Target, translation initiation factor IF-1: MAKEELIEMDGVVTDVLPDSRFKVQLDNGHEVMAYSAGKMKKHRIRIMVGDRVDMEMTPYDLTKARITYRHKVGGPPGPVTGGGNRPPPRQPRRR

Starting nanobody: QVQLQESGGGLVQAGGSLRLTCALSERASGVYSMGWFRQPPGKEREFVASLDFIYGSTHYTDSVKGRFTISRDNAENTLYLQMNSLKTEDTAVYYCAASRKLIATRERDYLYWGQGTQVTVSS

This is the structural model for those sequences.
């Protein structure tokens, strides 16, 4: 299967499980098992209940989805890891 | 490349029914949902309905709930929009669209678009 044929989806994290696994509720009512790997783990991004996440899933294994991006609860969308379009200008200050 | 062709538009009296058809090309790998949009005269294009290909879930804009039904025939690679109890405000050009996203309700979620079919509802 070509690498560009992944199913794209997003949803809200409803449960945090061991081994970087999560339950995510999709907007259509379905729940999927998701996991955090690669960039998310390398950048130590904490994913919590209530966060909205972007995911991808292979059509050959519908039992799990890989989290690719995390949106913070109540915050504006922002680049966490390799965000799509260019991020807004950053302030050069430590916080 | 994915190509979409709508058909089934026409003139119909208020209270009537019409069924739109959208043929999807055989090269539709990587499409996981499809939907219908419409552009009323003098207005911006708006979402009507969507159907995901994985779970079969549907979404409808509020103004068409209970009157319109989206469905597909997987064997014929065809998407349908059954429009019942039509009102004059349903008059629009209707567009079929396809997405790589499972749940797609915004215009930006759709990568492939048909050319549109006119639906005119007369009083």
């Amino acid at each position: 299967m070509a690498k560009e044929e992944l199913i794209e989806m997003d949803g809200v994290v409803t449960d945090v499980l061991p081994d970087s696994r999560f339950k995510v509720q999709l907007d259509n009512g379905h729940e999927v098992m998701a996991y955090s790997a690669g960039k998310m783990k390398k950048h130590r991004i904490r994913i919590m209940v209530g966060d909205r996440v972007d995911m991808e899933m292979t059509p050959y294994d519908l039992t799990k989805a890989r989290i690719t991006y995390r949106h913070k609860v109540g915050g504006p969308p922002g680049p966490v890891t390799g965000g799509g379009n260019r991020p807004p200008p950053r302030q050069p200050r430590r916080r | 490349q994915v190509q979409l062709q709508e058909s089934g538009g026409g003139l119909v009296q208020a209270g009537g029914s019409l069924r739109l058809t959208c043929a999807l090309s055989e090269r539709a790998s990587g499409v996981y949902s499809m939907g219908w949009f419409r552009q009323p005269p003098g207005k911006e294009r708006e979402f009507v309905a969507s159907l995901d290909f994985i779970y079969g879930s549907t979404h409808y804009t509020d103004s068409v709930k209970g009157r319109f039904t989206i469905s597909r025939d997987n064997a014929e690679n065809t998407l349908y929009l059954q429009m019942n109890s039509l009102k004059t405000e349903d008059t629009a050009v209707y567009y079929c669209a396809a997405s790589r996203k499972l749940i797609a309700t915004r215009e930006r979620d759709y990568l492939y678009w048909g050319q549109g079919t006119q639906v005119t509802v007369s009083s």

The site combined strand residues of the target (Ile7, Glu8, Met9, Asp10, Leu26, His30, Val32, Met57) with loop residues (Glu5, Leu6, Asp27, Asn28, Pro59, Leu62). The nanobody met it with all three CDRs, and the CDR3 backbone hydrogen-bonded to that of target Glu8. Numbering is sequential along each chain, rather than by an antibody scheme.

However plausible they look, all the structures and binding effects here were computed, not measured. Each round made swaps in the parent, meaning the best design so far.

## Round 1: S29Y/S57N

For S29Y/S57N, the predicted result was a loss relative to the parent. Ser29 in CDR1 had only grazed target Glu5, while Ser57 in CDR2 had rested against target Asn28. The variant had no reliable pose, so neither enlarged side chain could be singled out.

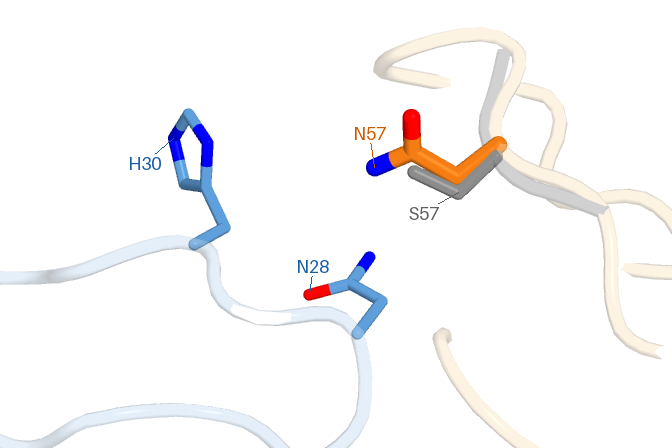
S57N near target Asn28 and His30, with the old side chain gray, the new one orange and target residues blue. Only one of the repeated predictions is pictured each time, with dashes for its possible hydrogen bonds; the description keeps to bonds found in a majority of the models.

## Round 2: G30K

In the G30K variant, modelled binding was weaker than in the parent. Gly30 in CDR1 had no steady target contact, and the lysine version could not be placed confidently. The contacts offered no explanation, though the loop may have needed glycine's flexibility.

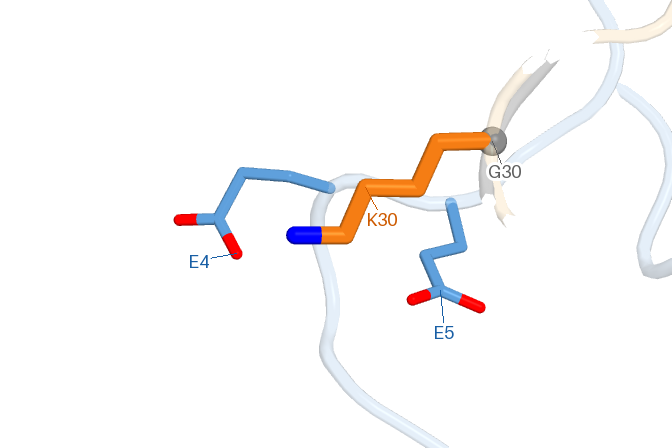
G30K laid onto the parent's pose, with target Glu4 and Glu5.

## Round 3: Y32H

The predicted call for Y32H was flat. Tyr32 in CDR1 had hydrogen-bonded to the backbone of target Glu5 and packed against Glu5, Leu6, Ile7 and Pro59. In a shifted pose, histidine bonded to the Glu5 and Leu6 backbones but packed only on Ile7, and binder Ser57 left target Asn28. The extra hydrogen bond may have offset the lost packing.

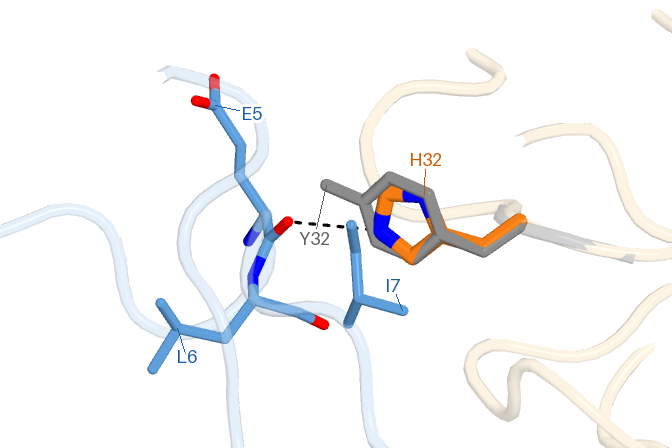
Y32H with target Glu5, Leu6 and Ile7, the old binder laid onto the new pose.

## Round 4: Y55F/L102I

On this prediction, Y55F/L102I made binding stronger. In CDR2, Tyr55 had touched target His30, and phenylalanine reached Leu26 as well. In CDR3, Ile102 kept leucine's backbone bond to target Glu8 and its packing on Met9, but lost Ile7. Dropping the hydroxyl plausibly suited the greasy surface around Leu26, although neither swap was tested alone. Both were carried forward.

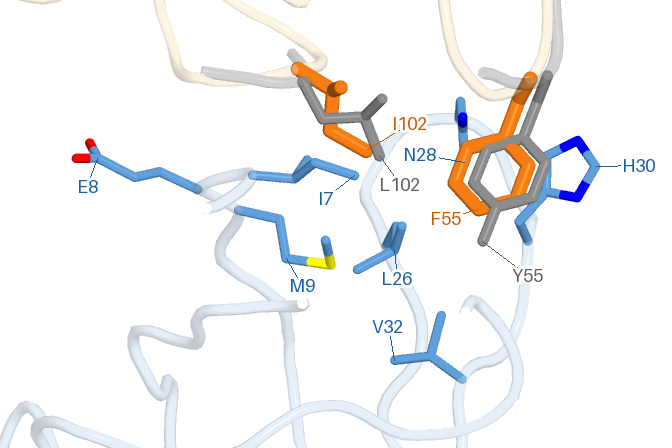
Y55F and L102I with target Ile7, Glu8, Met9, Leu26, Asn28, His30 and Val32.

## Round 5: K101N

K101N came out as a large predicted loss. Lys101 in CDR3 had packed on target Glu8 and formed a salt bridge with Asp10. With the shorter, neutral asparagine, no convincing pose emerged, suggesting that this parent depended on its link to Asp10.

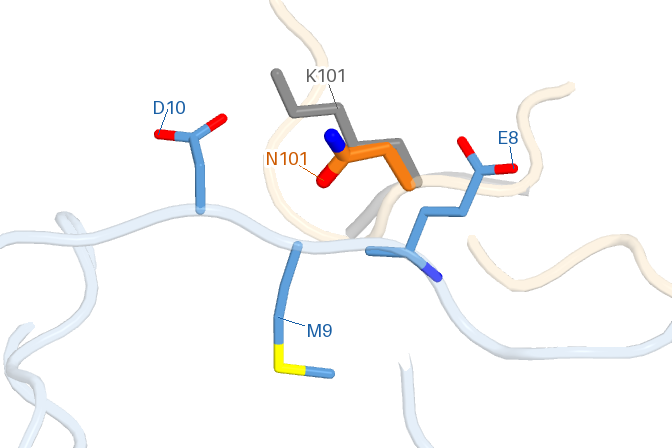
K101N laid onto the parent's pose, with target Glu8, Met9 and Asp10.

## Round 6: I54R

With I54R, the computed association was far weaker than the parent's. Ile54 in CDR2 had made a hydrophobic contact with target Ile7, and the arginine variant found no dependable pose. A long, charged side chain was probably a poor match for that nonpolar spot.

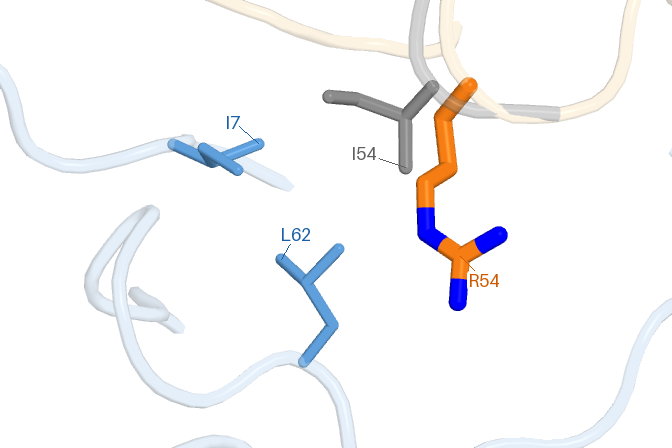
I54R with target Ile7 and Leu62.

## Round 7: I103F

For I103F, predicted binding was down. Ile103 in CDR3 had sat against target Leu26, Asp27 and Asn28, and phenylalanine lost Asp27 as the pose moved. Binder Ile102 gained target Ile7 and binder Arg106 formed a salt bridge with Asp10, while binder Arg100 lost Glu4. The ring may have been too bulky to sit where isoleucine had.

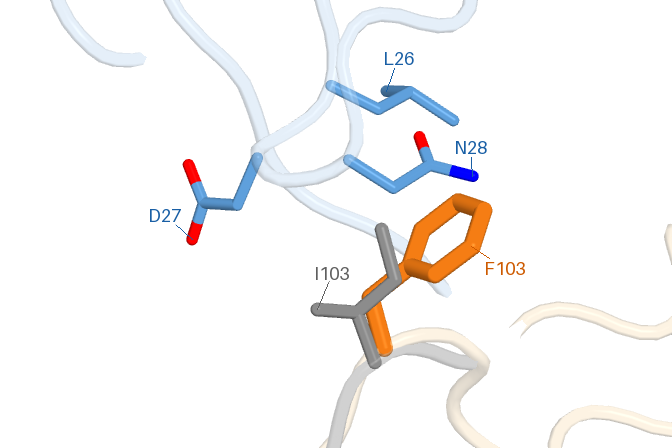
I103F with target Leu26, Asp27 and Asn28.

## Round 8: S29V/K101T

S29V/K101T was expected to make binding much weaker. Binder Ser29 had only brushed target Glu5, but Lys101 had supplied the salt bridge to Asp10, and the variant had no trustworthy pose. Losing that bridge was the likelier cause, given round 5, though the valine could have contributed.

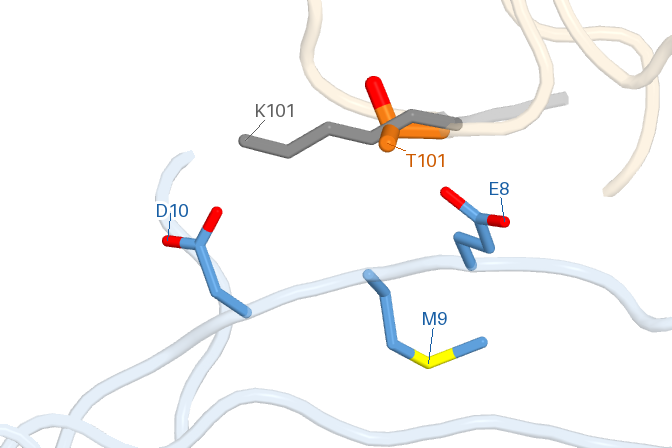
K101T laid onto the parent's pose, with target Glu8, Met9 and Asp10.

## Round 9: S29K/S57H

The computed result for S29K/S57H was a loss against the parent. Binder Lys29 packed on target Glu5 without forming a salt bridge. Binder His57 touched target Asn28 and His30 but gave up the hydrogen bond serine had made to Asn28 in this parent, and binder Arg100 lost Glu4. The added packing apparently did not cover those losses, but the two swaps could not be separated.

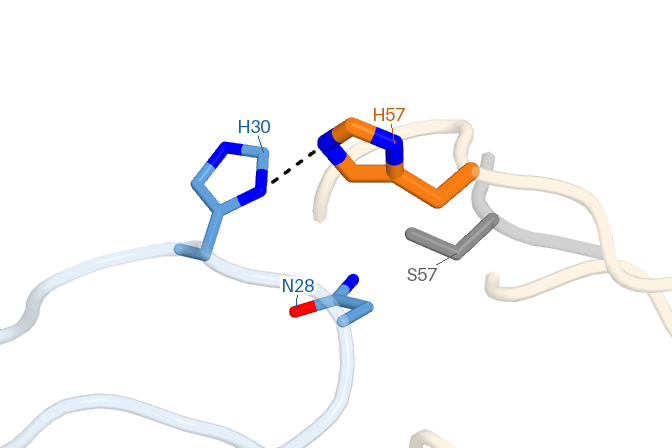
S57H with target Asn28 and His30.

## Round 10: S57I/I102L

In the S57I/I102L variant, predicted binding was far weaker. Binder Ser57 had hydrogen-bonded to target Asn28, and Ile102 had engaged Glu8 and Met9; the variant could not be positioned reliably. Leu102 had been compatible with the starting pose, so suspicion fell more on the branched, nonpolar Ile57 beside Asn28, without proof.

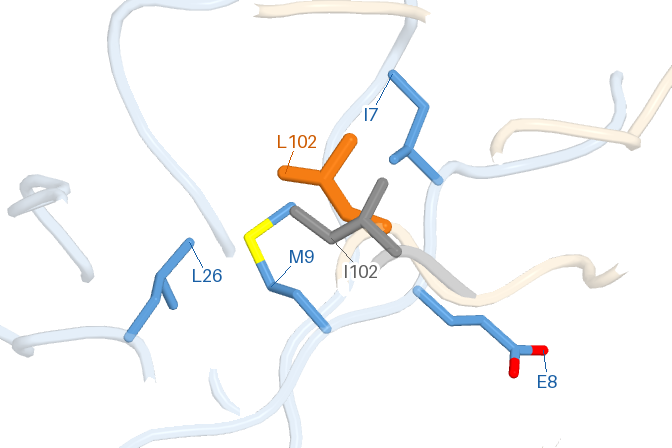
I102L with target Ile7, Glu8, Met9 and Leu26.

## Round 11: A28T

For A28T, modelled binding was flat. Neither alanine nor threonine at this CDR1 position made steady contact with the target, which presumably left the swap little to affect.

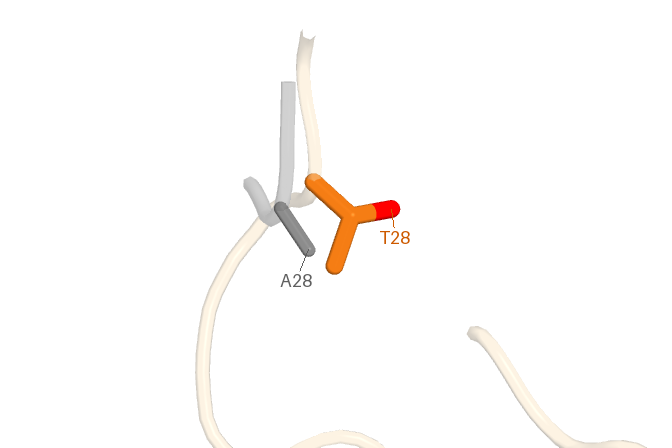
A28T, the old binder laid onto the new pose, with no target residue close enough to draw.

## Round 12: I102F

On this prediction, I102F made binding much weaker. Binder Ile102 had packed on target Met9 while its backbone paired with Glu8, and phenylalanine left no credible pose. Backbone pairing holds a side chain close to the target, so there may have been no room for a ring.

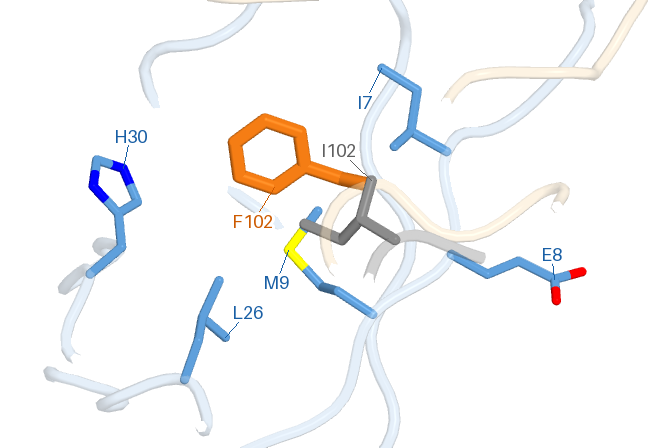
I102F with target Ile7, Glu8, Met9, Leu26 and His30.

## Round 13: I54T/I103T

I54T/I103T gave predicted parity with the parent. Binder Thr54 touched target Leu62 instead of Ile7. Binder Thr103 kept isoleucine's contacts, added target Met9, and hydrogen-bonded to both the backbone and side chain of Asp10.

Elsewhere, binder Gly30 and Asp52 gained hydrogen bonds to target Glu5 and Asn28 respectively, and Phe55 reached Val32. Binder Ser57 lost its bond to Asn28, and Arg100 its contact with Glu4. The changes seemed to cancel, and the parent stayed.

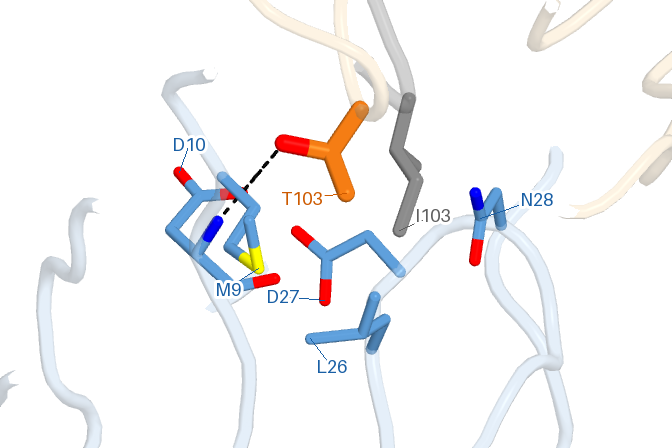
I103T with target Met9, Asp10, Leu26, Asp27 and Asn28, the old binder laid onto the new pose.

## Round 14: S29G

In the S29G variant, computed binding was about as strong as in the parent. Binder Ser29 had skimmed target Glu5, and glycine skimmed Glu4 instead, while binder Lys101 added packing on Asp10. The serine side chain seemed to contribute little.

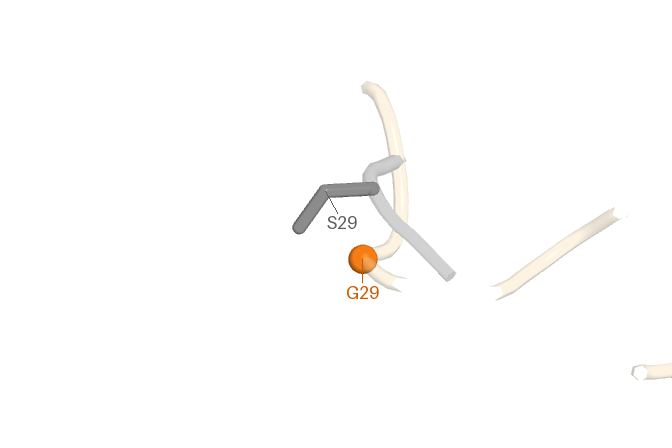
S29G, the old binder laid onto the new pose, with no target residue near enough to show.

## Round 15: I103T

The call for I103T alone was that predicted binding went up. Threonine gave up isoleucine's contacts with target Asp27 and Asn28, kept Leu26, added Met9, and hydrogen-bonded to the Asp10 backbone and side chain. Binder Asp52 replaced Ser57 in bonding to target Asn28, Phe55 reached Val32, and Lys101 packed on Asp10.

Threonine is branched like isoleucine but carries a hydroxyl, which likely suited this border between nonpolar and polar surface. The result also implied that I54T had cancelled the benefit in round 13. I103T joined the parent.

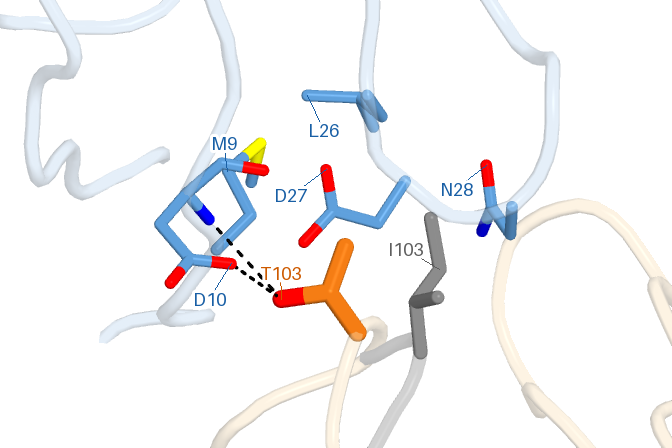
I103T with target Met9, Asp10, Leu26, Asp27 and Asn28, the old binder laid onto the new pose.

## Round 16: K101N

In this parent, K101N was predicted to make binding stronger. Asparagine kept lysine's packing on target Glu8, dropped that on Met9 and Asp10, and replaced the Asp10 salt bridge with a hydrogen bond. The pose shifted, bringing binder Phe55 onto target Met57 and binder Thr103 onto Asp27 and Asn28. Thr103 lost its bond to the Asp10 side chain but kept the one to the backbone.

The same swap had fared very badly in round 5, and the only difference was I103T. Threonine's hold on Asp10 may have made the salt bridge dispensable, letting the shorter side chain support a better fit. K101N was kept.

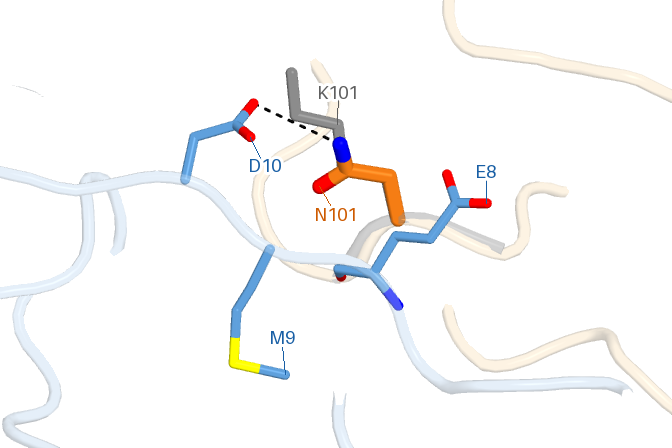
K101N with target Glu8, Met9 and Asp10.

## Round 17: T103Y

For T103Y, the modelled result was a large loss. Binder Thr103 had fitted among target Met9, Leu26, Asp27 and Asn28 while bonding to the Asp10 backbone, and tyrosine yielded no reliable pose. Together with round 7, this suggested too little space for an aromatic ring, hydroxyl or not.

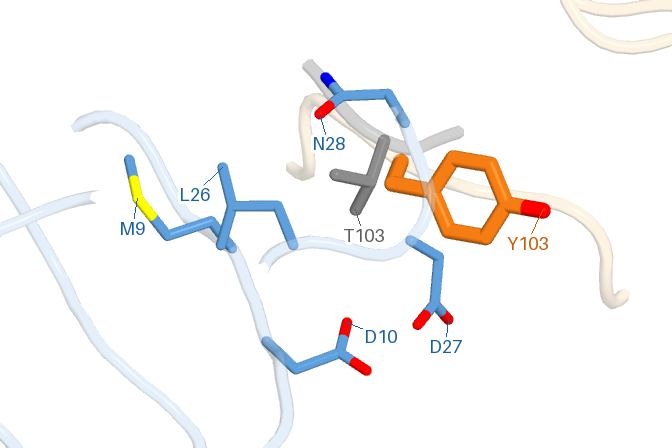
T103Y with target Met9, Asp10, Leu26, Asp27 and Asn28.

## Round 18: Y32F

With Y32F, predicted binding roughly matched the parent's. Phenylalanine lost tyrosine's hydrogen bond to the target Glu5 backbone, kept its packing on Glu5, Leu6 and Ile7, and added Pro59. The hydroxyl appeared dispensable as long as a ring covered this stretch.

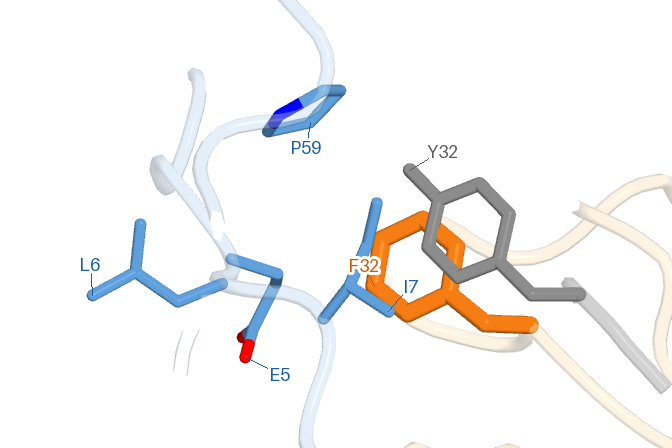
Y32F with target Glu5, Leu6, Ile7 and Pro59.

## Round 19: N101D

For N101D, computed binding was down. Aspartate still packed on target Glu8, but the hydrogen bond to Asp10 gave way to two negative charges close together, and the pose moved. The side chains are nearly the same size, so repulsion and the lost donor were the likely causes.

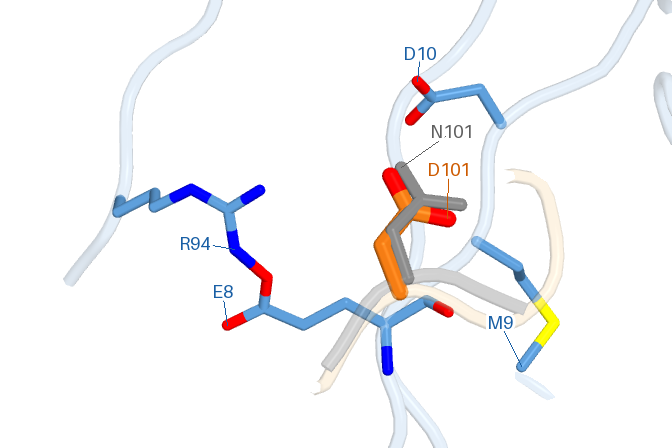
N101D with target Glu8, Met9, Asp10 and Arg94, the old binder laid onto the new pose.

## The resulting design

The best design was the one from round 16, carrying Y55F/K101N/L102I/I103T. It had a confidently modelled interface and was predicted to bind far better than the start.

Final sequence: QVQLQESGGGLVQAGGSLRLTCALSERASGVYSMGWFRQPPGKEREFVASLDFIFGSTHYTDSVKGRFTISRDNAENTLYLQMNSLKTEDTAVYYCAASRNITATRERDYLYWGQGTQVTVSS

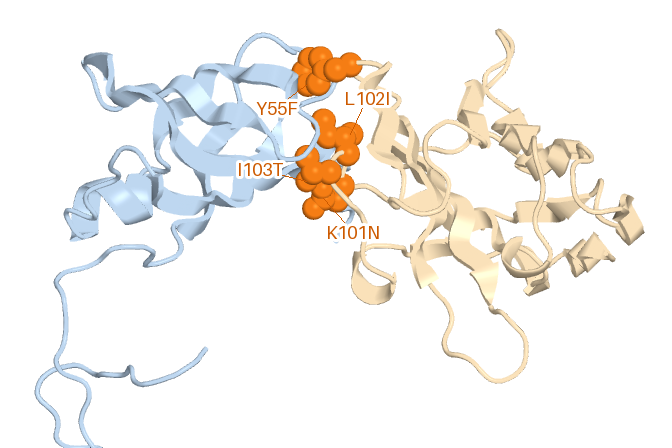
The whole final complex, with the target pale blue, the binder pale orange and the side chains that differ from the start as orange spheres.

## What the target wanted

The predictions favored a CDR3 lying along target residues 7 to 10, with binder Arg100 and Ile102 pairing backbones with Glu8, and Arg100 also forming a salt bridge to it. Position 102 suited an aliphatic side chain against target Ile7 and Met9. Position 103 did best with threonine, small enough to fit and able to bond to the Asp10 backbone. Position 101 needed a partner for Asp10: lysine while 103 was isoleucine, and preferably asparagine once it was threonine.

In CDR2, the favored design had Ile54 on target Ile7 and Leu62, Phe55 across Leu26, His30, Val32 and Met57, and the small polar Asp52 and Ser57 bonding to Asn28. In CDR1, it had Gly30 bonding to target Glu5 and a ring at 32, where tyrosine, phenylalanine and histidine fared similarly. Small swaps at binder positions 28 and 29 made little difference.

The predictions argued against aromatic rings at binder positions 102 and 103, a negative charge at 101, arginine at 54 and lysine at 30. Larger side chains at 57 also looked unpromising, though they were only ever tested alongside another swap.